# A minibinder against a Mucilaginibacter DUF4255 protein

The binder covers a two-part surface on a DUF4255 domain-containing protein from Mucilaginibacter. One part is a largely polar helix that leads into an acidic loop. Beside it, a strand bearing a tryptophan runs into a proline-containing loop. All structures and outcomes here are predictions from modelling, and none has been checked by experiment.

Target sequence: MIYQAVKLLAQQLNNNLKIEAGDDSIPDDFVQLRNVAHLTADEISRLNNVLITLVIASEDIPVKHFPDNTRNIGRGASRYLSLYVLISSCVYHSYDQSLLNLSHIINFFDNNGTFTWPVKPGTETVTGGFRLTVENYSPSFEETSNLWTTMGGRQFPHMVYRVRMAELPKQNPVERRGIIKQFEARERVS

Starting binder, 63 residues: SEEIFDGLTDEEFEILIRWYAEQQKIPVTPRMRRIIIRQLAETLEFYEENYGMSPRDFLKKIQ

Here is the predicted structure of the unmutated complex.
């Protein structure tokens, strides 16, 4: 699930930025999944955001089995992907703020390089989850120039990350049931 | 939509909130509670649509 993997990164980064701000200045949608190549000039003039763009997804060289004895991981993991994500700090009216945001992005992923989702207590992965390992990717100046030419030619302060993904297989549909609904004590305000 | 929570008791709902906050490595504070609930709802909707897990079934899997 490429979408859910990239969405998890966006959610985790956004939540961290909100906590570090210590106030409500960081909105719930500050980190967005957005194709930078499709930004209009009008949209750019209004940006105060961190944007995550998937640059490329490539299949890793298949390893049929992990090097340990866990057959369920080797048999349960049906796909190994590298996701190259561009994370752009886009603050049109403040270059200083865009650089400060970039520092927070770098610090977040320096301290949080592995994501396993969803995880039950005791670190066991729930069926239908995935594992991400995030590492820095340092493109050359030439690679960076080519990237931003493709992205519409308006370079933002950014990082590129290589996200290695191991996707776990989907579970069969669980039967739905008409079991007791419990509404008391919940404040469902009309 | 937060209708995804309609079949849960308040205790089950609070367990999911605490679990989600732990997964996201964030505190459950009044300020963060609204975003936790929104993101949790999106998560539960995803697992119901793609894996056929009801919210209560999901809760059983993470406990």

The binder's third helix lies along the target's helix, while binder W19 and Y47 rest against target P118. Each variant is compared with the parent sequence, the best design up to that point.

## The acidic loop and the polar helix

The first variant combines R31L, R38K, F46M and Y51V, and predicted affinity falls sharply. In the parent, binder R31 and R38 form salt bridges with target D24 and D28, F46 lies against target M1 and Q4, and Y51 grazes the surface. Leucine cannot replace a salt bridge, a plausible cost, but the variant has no reliable binding geometry from which to judge individual changes.

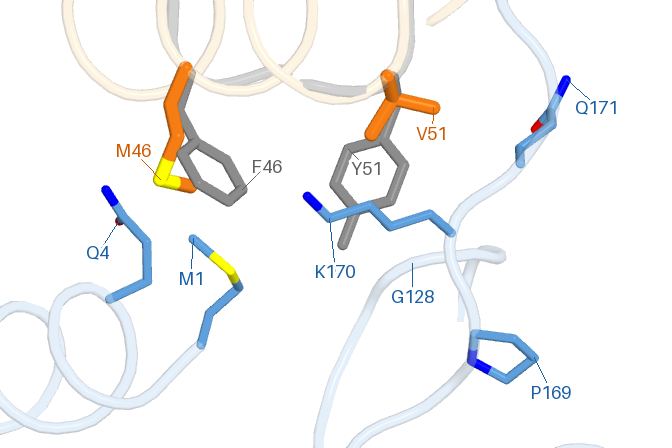
F46M and Y51V near target M1, Q4 and G128, with old side chains gray, new ones orange and target residues blue. The close-ups each come from a single predicted structure, whose polar contacts are dashed; the discussion ignores those that don't recur across predictions.

W19D with Q39M is predicted to weaken binding greatly, leaving the binder's placement uncertain. Aspartate puts a charge where a broad ring in the second helix covered target P118. Methionine lacks the amide through which binder Q39 hydrogen-bonds to target N15. Either loss could matter.

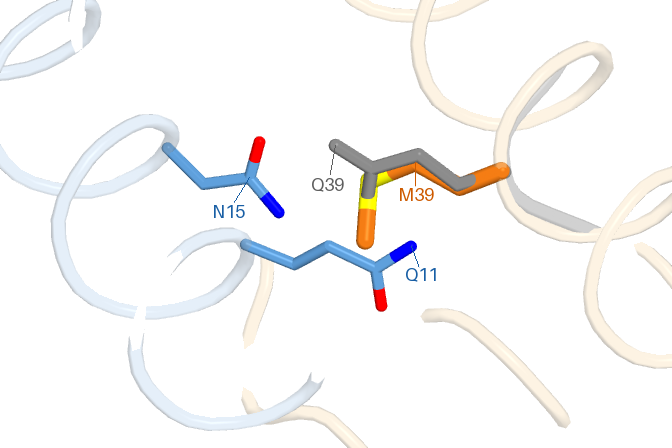
Q39M beside target Q11 and N15.

The combination Q23E, Q39R and Y51L is computed to be highly unfavorable and yields no dependable pose. Binder Q23 and Y51 only skim the target, whereas Q39 sits against target Q11 and bonds to N15. A longer, charged arginine may fit poorly among these amides, though its effect is not isolated.

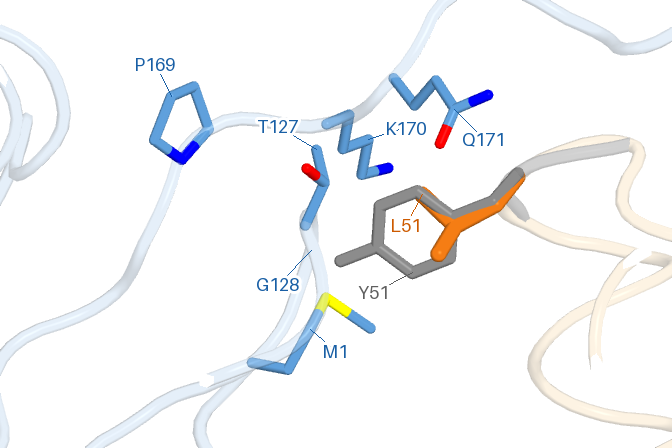
Y51L near target M1, T127 and G128.

F5Y, L8A, I35H and D57H together are predicted to diminish binding severely. Of these binder positions, only I35 has steady contacts, with target K18 and D28, and a polar ring may suit that spot less well. The others could affect the binder's own fold, but without a settled pose the cause stays open.

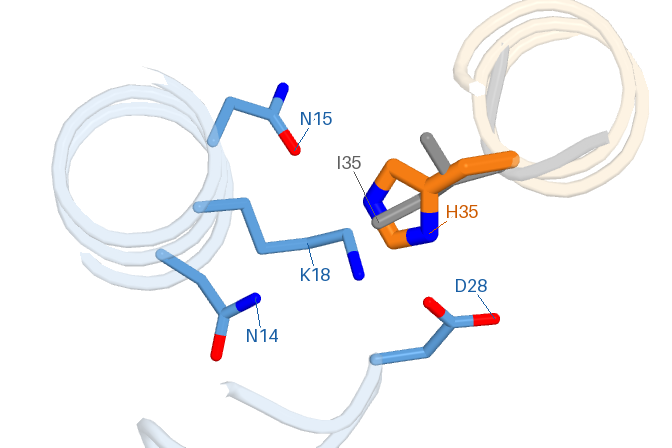
I35H among target N15, K18 and D28.

With M32E and M53Q, predicted affinity drops steeply and no clear docking emerges. Binder M32 nestles against target N15, K18 and I19, while loop residue M53 merely brushes target V126. Putting a carboxylate against I19 probably sacrifices useful nonpolar contact. None of these variants is kept.

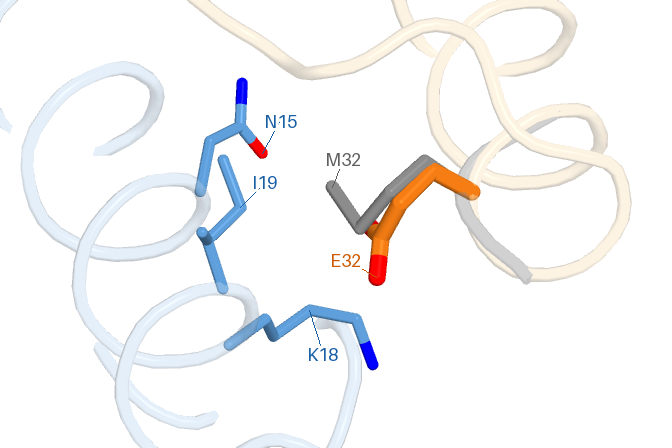
M32E against target N15, K18 and I19.

## Between the helix and the strand

The next variant carries T43N, F46L, K61R and I62D, and is predicted to boost binding greatly. Binder T43 hardly reached target W117, but asparagine lies against that ring and hydrogen-bonds to target Q11, linking the two parts of the site. Leucine at 46 trades target M1 for Y3 and K7 while keeping Q4. R61 and D62 make only glancing contacts.

The pose also shifts. The binder's second helix gains contacts with target F183 and E187, while binder Q24 loses its hydrogen bond to target Q12. The new third-helix contacts are a likely contribution, although no change is tested alone. This variant becomes the parent sequence.

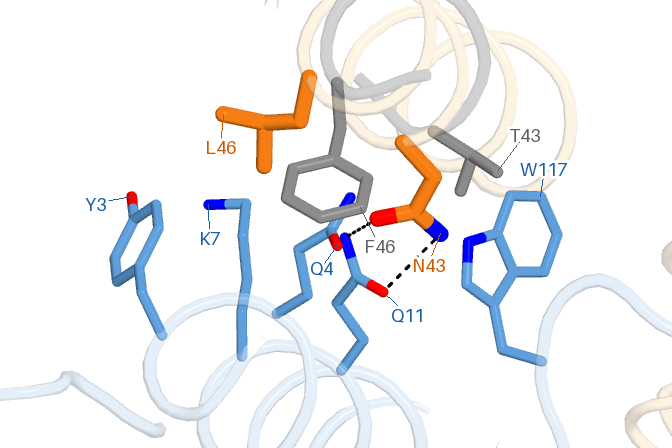
F46L and T43N with target Y3, Q4, K7, Q11 and W117.

## The edges of the polar helix

I26L paired with R31Y is predicted to be very harmful, and the binder finds no consistent position. Its loop residue I26 only grazes target Q12 and N15. R31, despite lying near the like charge of target K18, bonds to the backbone of K18 and D23 and pairs with D24. Tyrosine presumably cannot reproduce that network, and the parent stays.

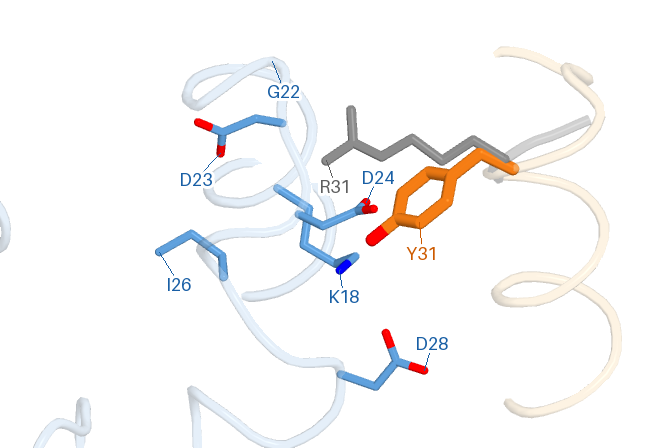
R31Y near target K18, D23 and D24.

Q23E, I35V and D57E together are computed to be favorable. The contacts do not explain why: binder residue 23 gives up a hydrogen bond to the backbone of target V119, the smaller V35 touches target K18 more lightly, and residue 57 still has no steady partner. All three changes are carried forward. Since Q23E also appears in the third variant, it is evidently tolerable in at least some settings.

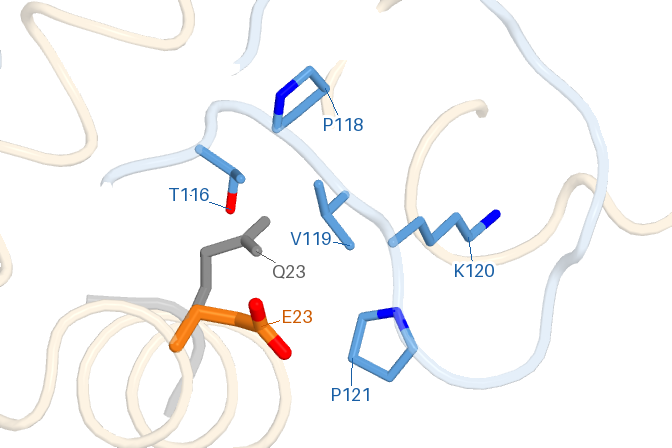
Q23E beside target T116 and V119.

When M32L is combined with L46F, predicted affinity falls. Binder residue 32 exchanges target N15 and I19 for K18. The restored phenylalanine leaves target Y3 and Q4 for W117, P118 and G129, and in the shifted pose binder W19 loses target W117 and P118. The result fits a preference for methionine at 32, leucine at 46, or both, and the parent keeps them.

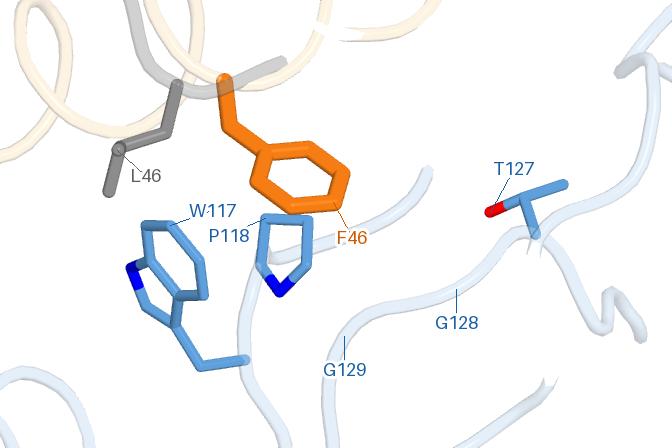
L46F near target W117, P118 and G129.

E23K with Q24E is predicted to diminish binding drastically, with no trustworthy arrangement of the complex. Binder E23 makes only light contact, but Q24 rests on target Q12 and hydrogen-bonds to the backbone of target T116. Glutamate lacks the amide's hydrogen donor, and lysine at 23 might be repelled by target K120. Neither change is kept.

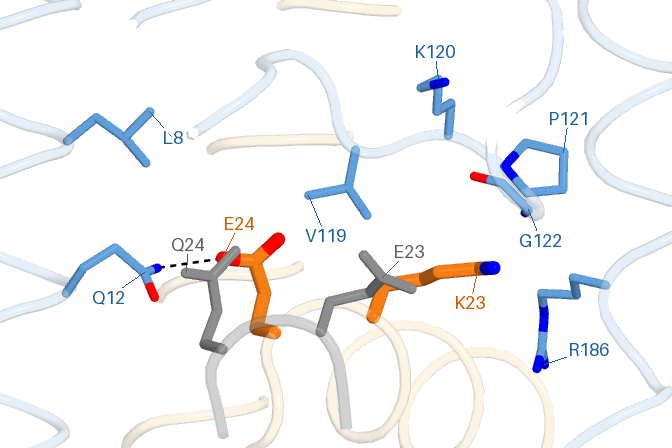
E23K and Q24E with target Q12, V119 and K120.

For I26Q plus R31E, the prediction is much weaker binding and an unresolved pose. Binder residue 26 again starts with little contact, while the charge reversal at 31 would set a carboxylate beside target D23 and D24. Leucine, tyrosine and glutamate at 31 all accompany large losses, suggesting that arginine matters, although each comes with other changes. The parent stands.

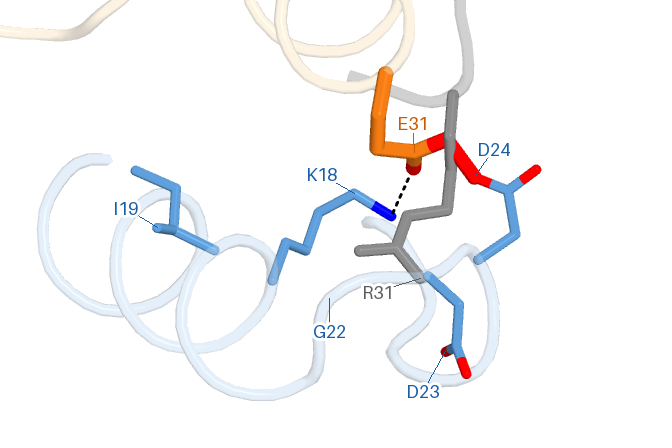
R31E beside target K18, D23 and D24.

## The tryptophan strand and its loop

L44F together with R61M is predicted to strengthen binding. Binder residue 44 stays against target W117, now offering an aromatic ring. Near the binder's C-terminus, methionine settles on target V126, where arginine had no lasting contact. Better nonpolar packing at either site may outweigh the contacts that binder N50 and Y51 lose with target M1 and K170. Both changes enter the parent sequence.

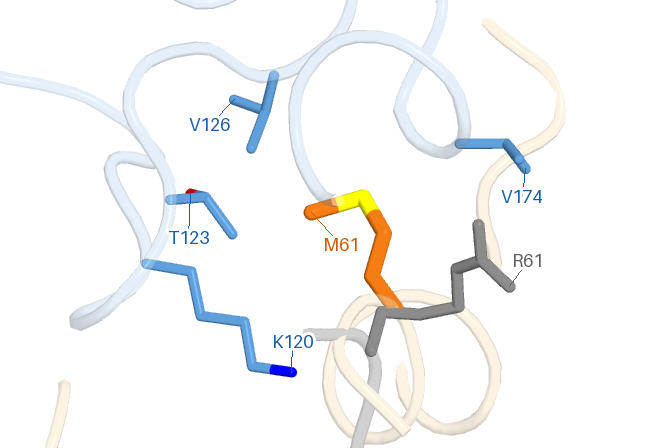
R61M near target K120, T123 and V126.

With E57D and F58Y, predicted affinity rises. Binder residue 57 returns to aspartate, still without a steady target contact. In the same fourth helix, Y58 keeps phenylalanine's packing against target P118 and K120 and its main-chain bond to K120, and adds hydrogen bonds to the backbone of V119 and K120. The new hydroxyl is the likeliest source of the gain. The pose also adjusts, moving binder W19 from target W117 and P118 to K120 and bringing binder L40 against target W117. Both changes are retained.

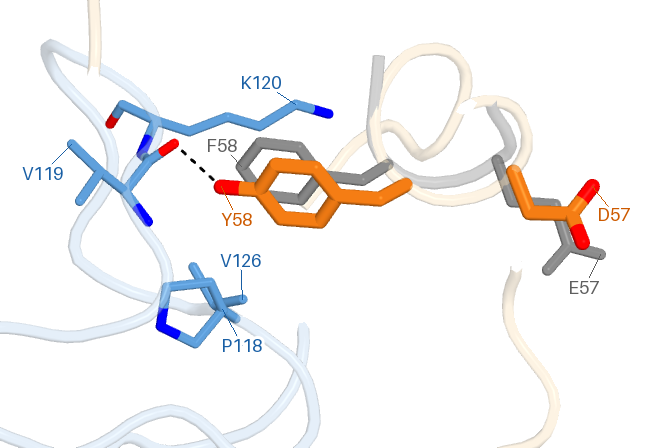
F58Y and E57D, shown with target P118, V119 and K120.

## The middle and ends of the third helix

I26M combined with Q39E is computed to be strongly unfavorable. The changed residues' contacts explain little: binder M26 rests on target N15, and E39 keeps glutamine's contact with target Q11 and hydrogen bond to N15. The pose shifts, however, and binder R31 loses its bond to the backbone of target K18 while coming close to that residue's positive charge. This disturbance may contribute, and the parent is unchanged.

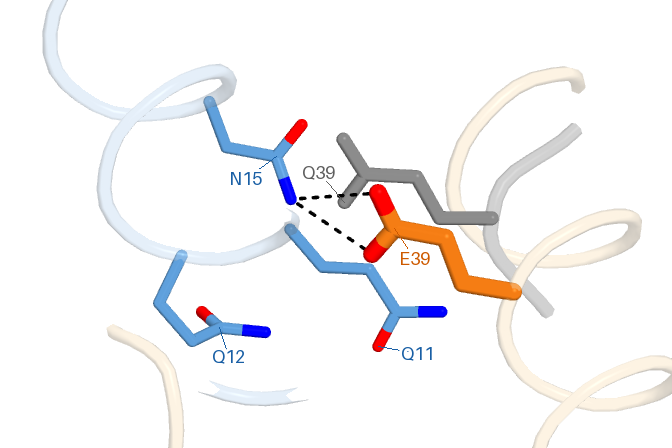
Q39E with target Q11, Q12 and N15.

I26E, V35A and N50R together are predicted to weaken binding substantially, and the model cannot place the binder with confidence. All three positions touch the target only lightly: I26 at target Q12, N15 and I19, V35 at N15, K18 and D28, and N50 at Q4. Added charge or lost support within the binder could be responsible, but the contacts do not say. The variant is dropped.

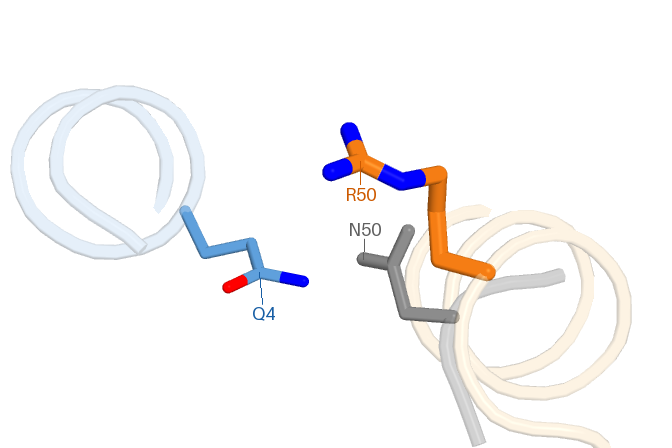
N50R beside target Q4.

## What this surface wants

The best design is the variant that introduces E57D and F58Y. It is predicted to bind far more strongly than the start, with a confidently modelled interface, and differs from it by Q23E, I35V, T43N, L44F, F46L, F58Y, K61M and I62D.

Final sequence: SEEIFDGLTDEEFEILIRWYAEEQKIPVTPRMRRVIIRQLAENFELYEENYGMSPRDYLKMDQ

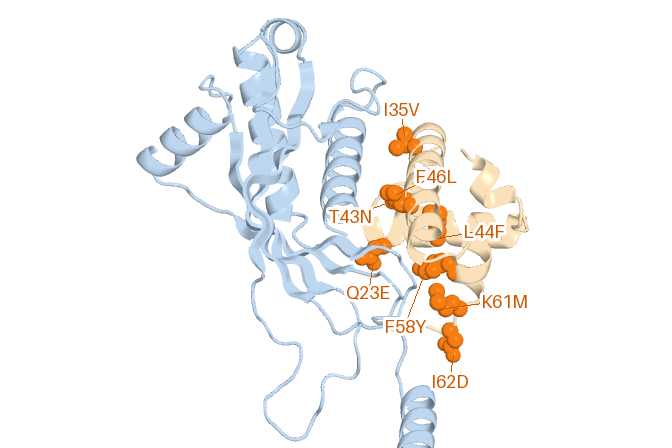
The whole final complex, with the target pale blue, the binder pale orange and side chains that differ from the start as orange spheres.

Along the target's helix and acidic loop, the predictions favor matched polar partners. Binder R31 and R38 pair with target D24 and D28, and binder E42 with target K7. Neutral amides supply hydrogen bonds from binder Q39 to target N15, N43 to target Q11, and Q24 to the backbone of target T116. Nonpolar side chains flank them, with binder M32 against target I19 and binder L46 against target Y3 and K7.

Around the strand and its loop, the predictions favor hydrophobic and aromatic residues. Binder Y20, L40 and F44 gather around target W117, and binder W19 covers target V119 to P121. Tyrosines at binder positions 47 and 58 both lie against target P118 and hydrogen-bond to the target's backbone.

The predictions argue against replacing binder R31 or Q39 and against acidic residues at 19, 24 or 32. Binder I26 also deserves caution, since every variant that replaces it is predicted to bind far more weakly despite its slight contact. Because all changes come in groups, these preferences remain inferences about individual positions.